Mutating a minibinder against precorrin-6A reductase

This site on precorrin-6A reductase, from Pseudomonadota, mixes leucines, valines and a tryptophan with lysine and arginine side chains. The chemical problem is to cover the nonpolar surface without stranding charges or hydrogen-bonding groups away from water. Every structure and binding effect here is inferred by computation, and none is observed.

Target: MKRLLLLGGIGEALALARRLGPAHLYSLAGLGKVPGDLACRVRVGGYGGAEGLAAFIDEQGFDLLVDATHPYAARISQNAVRAARLAGVPCWRCAGPAGRPGPATTGAR

Starting 79-residue minibinder: SRRRRRRIMRRLLNLMQRLFRTNGDDEDIIDFLIGQMEGLSKKEFLEFIKENAKNNGVEVSEETMKEFEKLYDEYKKAQ

Computed backbone of the complex, before any changes:
Amino acid sequence: MKRLLLLGGIGEALALARRLGPAHLYSLAGLGKVPGDLACRVRVGGYGGAEGLAAFIDEQGFDLLVDATHPYAARISQNAVRAARLAGVPCWRCAGPAGRPGPATTGAR
Amino acid sequence: SRRRRRRIMRRLLNLMQRLFRTNGDDEDIIDFLIGQMEGLSKKEFLEFIKENAKNNGVEVSEETMKEFEKLYDEYKKAQ
């Protein structure tokens, strides 16, 4: 069975996390409420950029990275693709929900 | 109809699995990702396919992109 690292942020990520068993990890940046009723494991915090995330993937033995962070988290998403490449695992990027921000709504990050 | 839409979603899942050479280990994840098409325009859906292929080093032929477009159109028409 593949072990998934799921980077959360959008509401649909929590819906996916609720379908995951204990082999998988749901990861959050740490500024919001942390769900306590999931069968999968939950981690809060950063990884130290793409290199730190890649090391974590290797050390923990994840086989797949899913980036379900908010559309505004461009740096996090760029780090995810790079980390997956460094670690040699697939990286899937979730599409945003209906009402996705347009180019005129980009804020400072 | 609901049954027809489910059949089209199954065909999309199968096409994604063949394209990305998965064998069911990722089925829940791919099904979740494809389910997001409900909130996407055709352009956005095709960009979603291209982006994920690029991120994973998978080449998508023009013929395969036409299959995705056809299935998207059939799905939206089945509403």

Each step mutates the template, the best design so far, which changes only where stated. Residues belong to the binder unless labelled as the target's.

Step 1. F32->V shrinks a helix 2 ring that lies against target E12, L16 and C94, while N56->S shortens a helix 3 residue that touches target P90 and hydrogen-bonds to the backbone of target C91. In this model, the pair appears to leave the binder worse at binding. No reliable placement emerges, and either lost contact could be responsible.

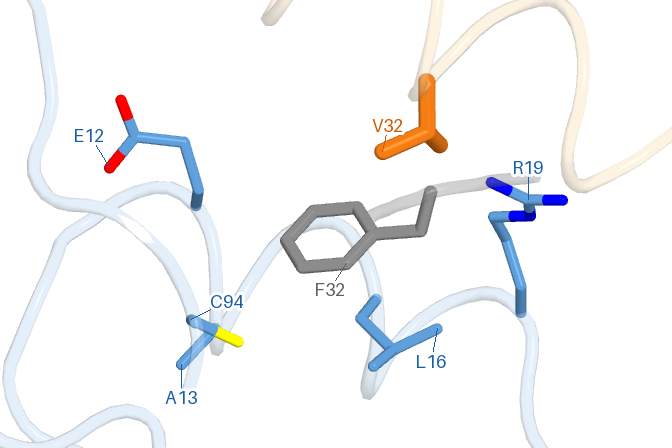
F32->V overlaid on the template pose near target E12, L16 and C94, with the old side chain gray, the new one orange and target residues blue. Here and below, any dashes link polar atoms that lie close in one sampled model; the description keeps to bonds found in a majority of the models.

Step 2. Consider Q36->M in helix 2, where glutamine touches target C94 and A95 and hydrogen-bonds to the latter's backbone. Predicted affinity rises greatly, and the variant becomes the template. The binder shifts: M36 rests on target L16 and C94, I29 reaches target K2 and H24, and D28 bonds to the backbone of target G21. Flexible, nonpolar methionine probably suits this greasy patch better than an amide does.

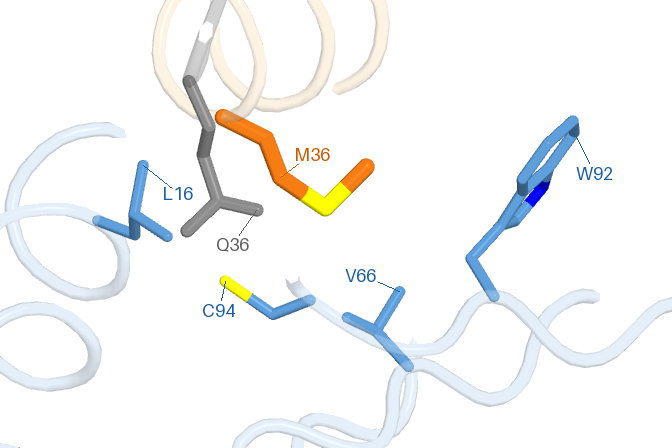
Q36->M near target L16, V66, W92 and C94, with the earlier binder overlaid on the new pose.

Step 3. D26->Q neutralizes a loop residue that touches target M1 and bonds to the backbone of target K2. F32->V trims a ring now nestled among target L4, L6, L16, L20 and V66. Under this variant, interaction is predicted to be strongly disfavoured. The binder has no dependable position, and the lost charge cannot be separated from the lost bulk.

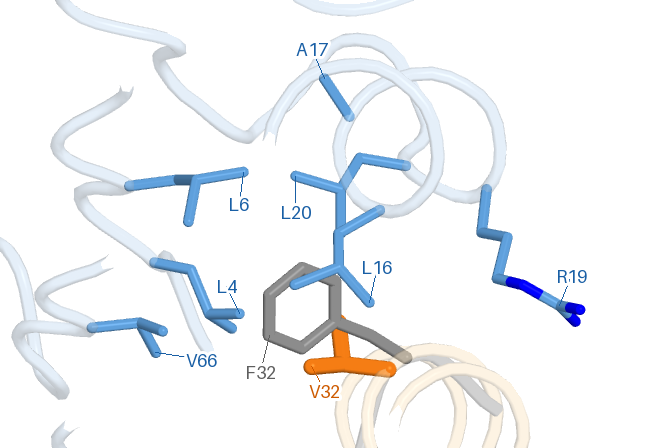
F32->V among target L4, L6, L16, L20 and V66.

Step 4. D26->K reverses the charge beside target M1 and K2, D31->N removes a salt bridge to target R19, and M36->R puts a charge where methionine meets target L16 and C94. The computed verdict is strongly detrimental. No convincing complex forms, plausibly because all three make the binder more positive against an already basic surface.

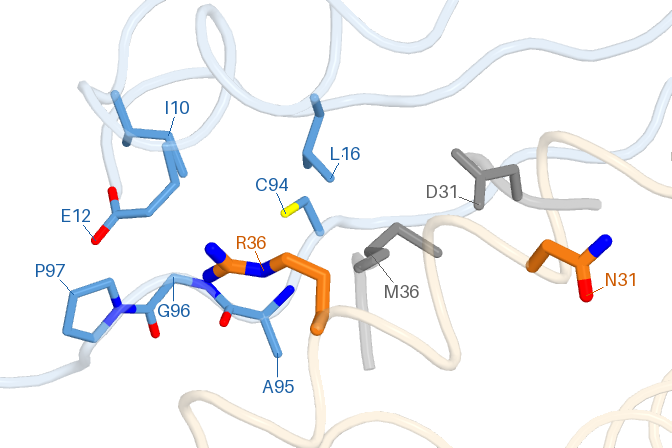
M36->R and D31->N overlaid on the template pose near target E12, L16 and C94.

Step 5. T22->S trims a loop residue touching target P90, and N52->Q lengthens a helix 3 residue lying on target W92 and R93. E69->M, in helix 4, replaces a residue with no lasting contact. With these built in, the target is expected to find the binder a tighter partner, so this becomes the template. Q52 keeps the hydrogen bond to the backbone of target R93, S22 only grazes target P90, and M69 stays clear. M36 gains target V66 while F20 loses target W92, leaving the source of the improvement uncertain.

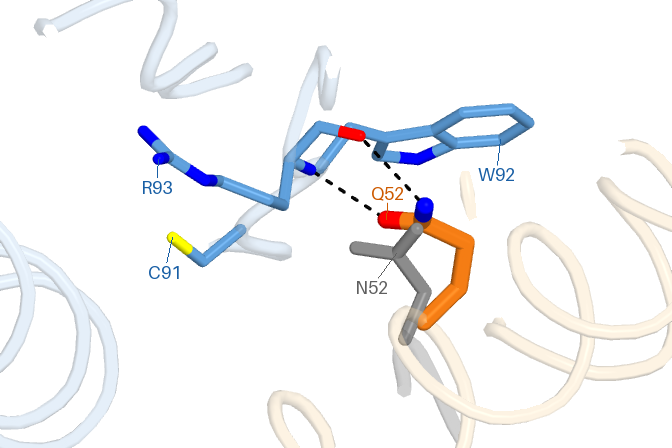
N52->Q beside target C91, W92 and R93.

Step 6. D28->S alters the helix 2 residue bonded to target H24 and the backbone of target G21. E38->D shortens a salt-bridge partner of target R19, and N55->S shrinks a contact with target V81. The modelled binder appears much worse at binding. It finds no settled position, perhaps because the shorter side chains fall short of their partners.

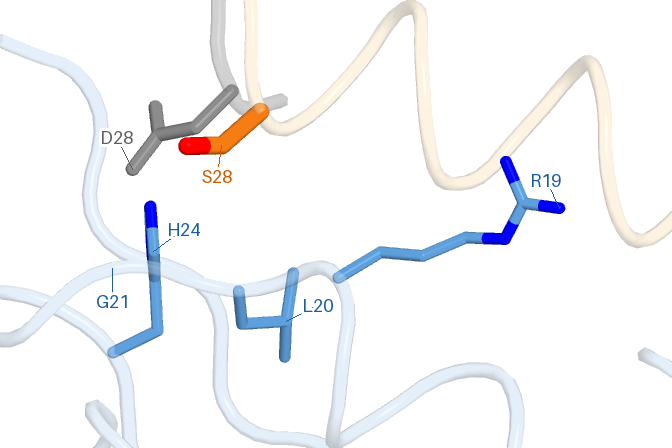
D28->S beside target R19, L20, G21 and H24.

Step 7. Consider L13->V, F32->V and L33->Q together. L13 in helix 1 brushes target W92, L33 rests on it, and F32 sits in the target's leucine-rich patch. Predicted affinity is raised, and all three enter the template. V32 still touches target L4, L16 and L20, Q33 stays on target W92, and V13 makes no steady contact. D28 gains target L20 and M36 gains target R93, suggesting a closer seating of helix 2. Since F32->V also appears in two losing variants, its effect may depend on its companions.

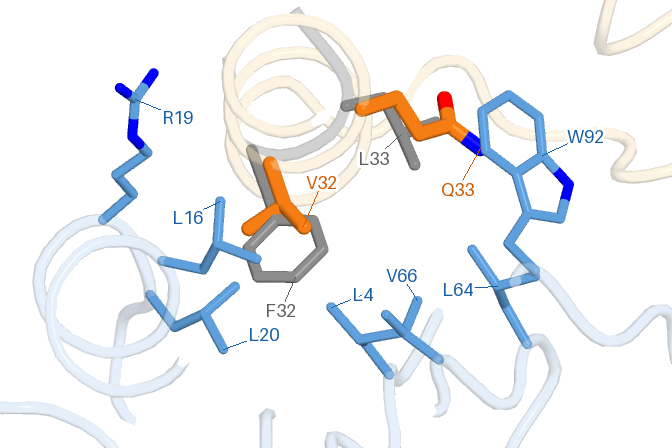
F32->V and L33->Q near target L4, L16, L20 and W92.

Step 8. S22->L, I29->Y and V32->I all add bulk. S22 skims target L64, P90 and W92, I29 touches target K2, L4 and H24, and V32 meets target L4, L16 and L20. Interaction is predicted to be heavily disfavoured. L22 reaches target W92, but F48 loses it. Y29 trades target H24 for L64, and I32 keeps only target L16. The larger side chains may prop the surfaces apart.

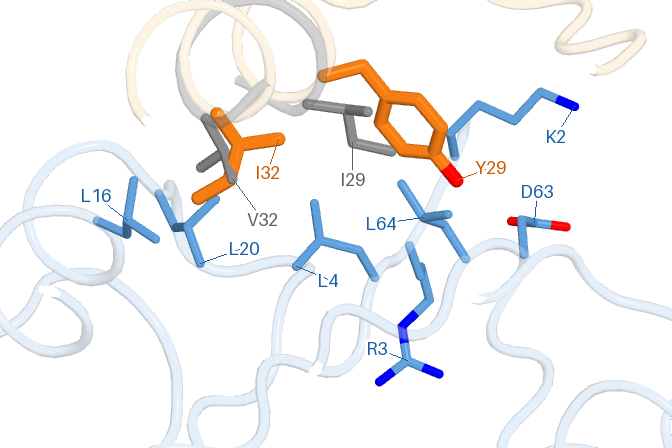
I29->Y and V32->I near target K2, L4, L16, L20 and L64.

Step 9. L40->V shortens a loop residue that just reaches target A95, and E44->D shortens a helix 3 residue with no regular partner. The prediction is sharply detrimental. No trustworthy pose results, which such marginal contacts do not explain.

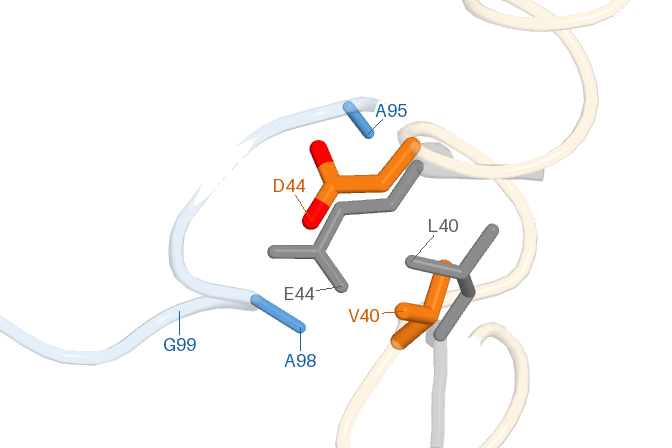
L40->V and E44->D overlaid on the template pose near target A95, A98 and G99.

Step 10. D26->E extends an acid that now only brushes target K2 and H24, and E44->G removes a side chain that lacks steady contact. The target is expected to find this binder a tighter partner, and it becomes the template. E26 lies against target M1 and K2 and bonds to the latter's backbone, probably helped by its extra methylene. G44 grazes target G99, while M36, E38 and L40 all engage target R100. Either mutation could supply the gain.

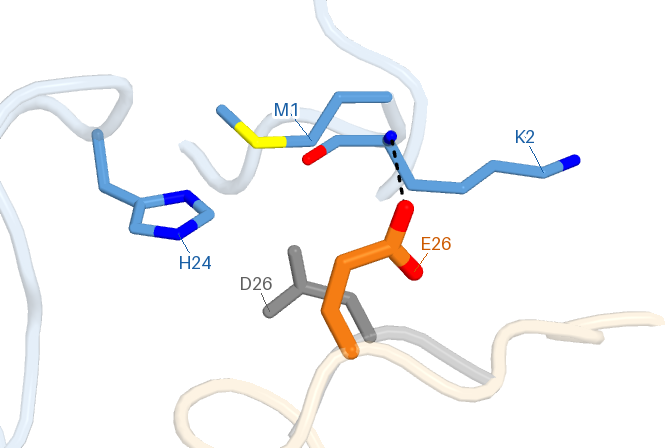
D26->E beside target M1, K2 and H24.

Step 11. N23->D charges a loop residue skimming target K2. D28->T replaces the acid bonded to target G21 and H24, and I29->W enlarges the contact with target K2, L4 and H24. In this model, binding appears far worse. The binder cannot be placed with confidence, and lost hydrogen bonds or a crowded indole ring are both plausible causes.

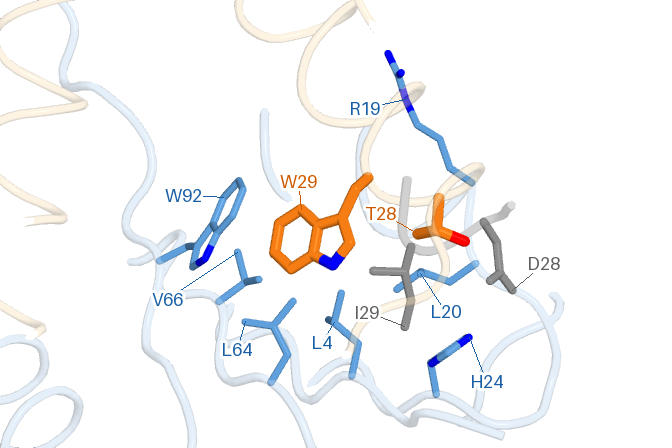
I29->W and D28->T overlaid on the template pose near target L4, L20, H24 and L64.

Step 12. Consider D28->R, V32->Y and E38->Q. D28 bonds to target G21 and H24, V32 sits on target L4, L16 and L20, and E38 pairs with target R19 and bonds through its backbone to target R100. Predicted affinity falls steeply. No clear pose survives, possibly because two acids vanish from a basic surface and a hydroxyl enters a nonpolar patch.

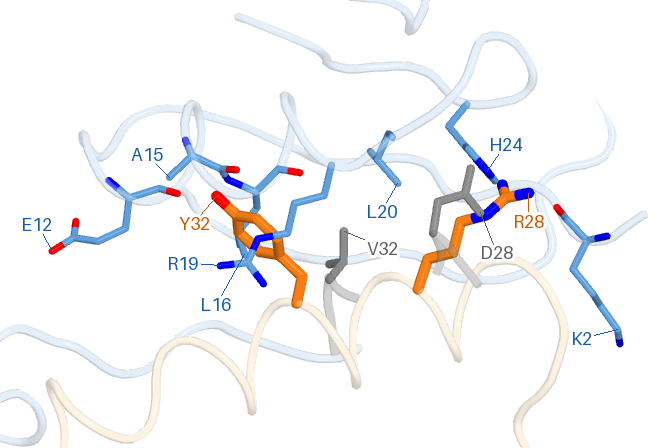
V32->Y and D28->R overlaid on the template pose near target L16, R19, L20 and H24.

Step 13. E26->R reverses the charge at target M1 and K2, and V32->Q makes the contact with target L4, L16 and L20 polar. Modelled interaction is strongly disfavoured. The placement becomes unreliable, as might follow from repulsion near the lysine or from burying an unpaired amide among leucines.

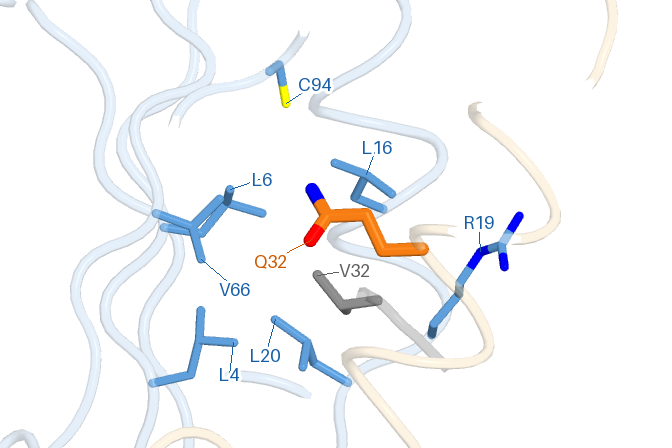
V32->Q overlaid on the template pose among target L4, L6, L16 and L20.

Step 14. M16->I and Q33->L change two residues resting on target W92, while D28->E lengthens the acid bonded to target G21 and H24. The computed verdict is severely detrimental, with no well-defined complex. Leucine occupies position 33 in earlier templates, so suspicion falls more on branching at 16 or extra length at 28.

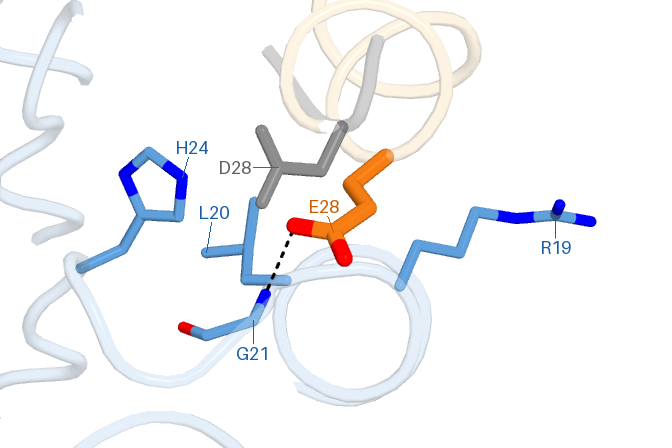
D28->E beside target R19, L20, G21 and H24.

Step 15. I29->Y enlarges the contact with target K2, L4 and H24, and F48->Q removes a helix 3 ring from target W92. S41->T alters a loop residue that touches target P101 and shares a backbone hydrogen bond with target G99. The target is expected to find this a much looser partner. No firm pose appears. Every aromatic tried at 29 accompanies a loss, though never in isolation, and removing F48 may also cost packing.

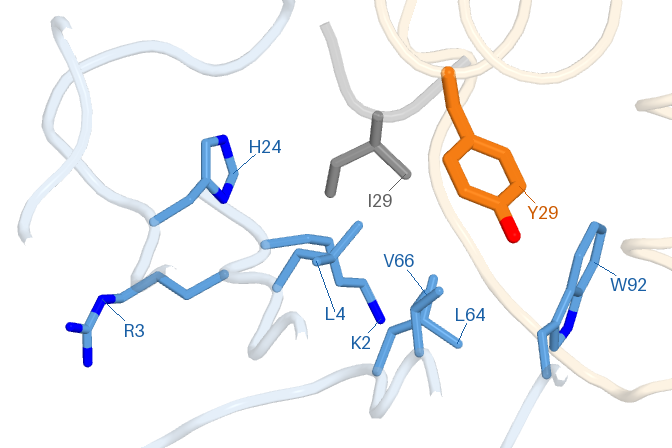
I29->Y overlaid on the template pose near target K2, L4, H24 and L64.

Step 16. F20->L replaces a helix 1 ring that only skims target P90 and W92, and G24->I adds a side chain in the loop grazing target K2. In this model, the pair appears to improve binding, and it joins the template. The binder's L20 settles on target W92 and I24 covers target K2 and L64, although S22 loses target P90 and W92. The added nonpolar packing probably outweighs that loss.

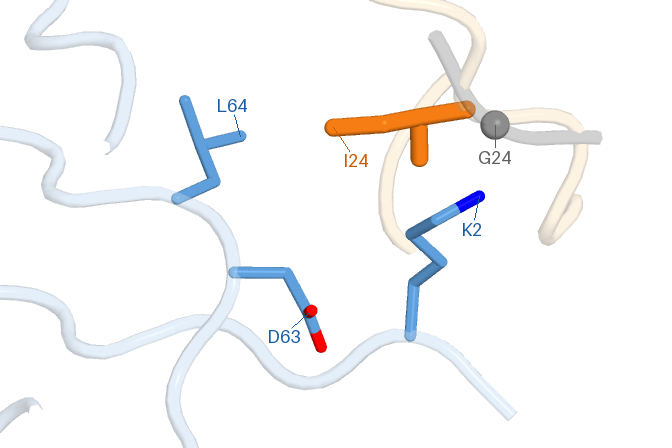
G24->I beside target K2, D63 and L64.

Step 17. Consider L20->F, which restores the binder's ring beside target W92, with E26->A and S41->A. E26 holds target M1 and K2, and S41 meets target G99 and P101. Predicted affinity is greatly lowered, and no credible pose remains. Alanine can keep the backbone bond at 41 but cannot make the side-chain bond at 26, making E26->A a reasonable suspect.

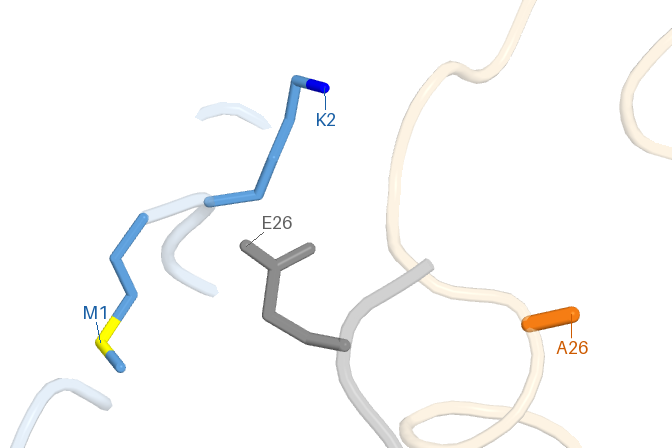
E26->A overlaid on the template pose beside target M1 and K2.

Step 18. G35->M adds a side chain to a helix 2 glycine whose backbone bonds to target R100. Under this variant, interaction is predicted to be strongly disfavoured. M35 reaches target E12 and C94 and I29 meets target W92, but the binder shifts: N23 and E26 lose their bonds to target K2, and E26 leaves target M1. The methionine seems to wedge the helix out of place.

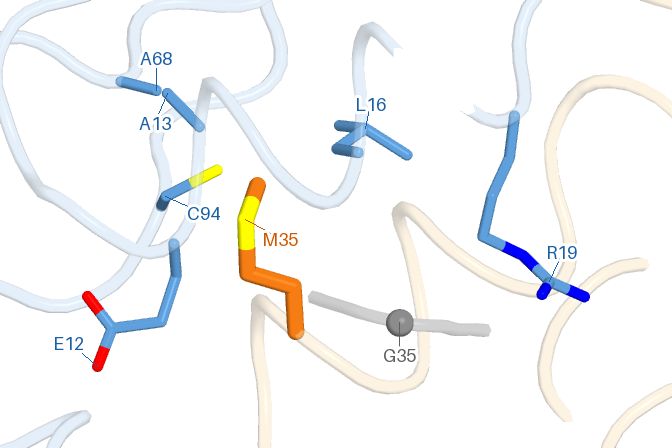
G35->M near target E12, L16, R19 and C94.

The best design comes from step 16 and is predicted to bind far better than the start, with a confidently modelled interface. It carries L13->V, F20->L, T22->S, G24->I, D26->E, F32->V, L33->Q, Q36->M, E44->G, N52->Q and E69->M.

Final sequence: SRRRRRRIMRRLVNLMQRLLRSNIDEEDIIDVQIGMMEGLSKKGFLEFIKEQAKNNGVEVSEETMKEFMKLYDEYKKAQ

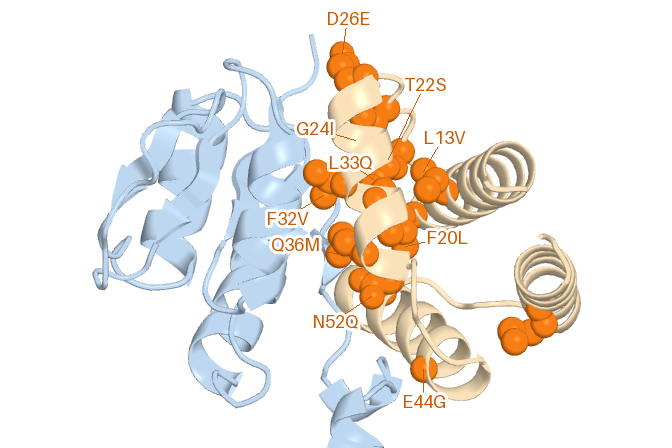
The whole final complex, with the target pale blue, the binder pale orange and side chains that differ from the start as orange spheres.

The predictions favour a closely seated helix 2, with flexible, nonpolar M36 on target L16, V66, W92 and C94, compact V32 on the target's leucines, and aliphatic I29 at target L4. Binder M16, L20, Q33, F48 and Q52 surround target W92, and I24 covers target L64. At the edges, the models favour acids of the right length, E26 at target K2 and D28 at target G21 and H24, along with an amide at 52 for the backbone of target R93.

They disfavour added positive charge, aromatics at 29, polar groups at 32 and bulk at 35. Only the preferences for methionine over glutamine at 36 and glycine over methionine at 35 rest on single mutations; the others are inferred from combinations.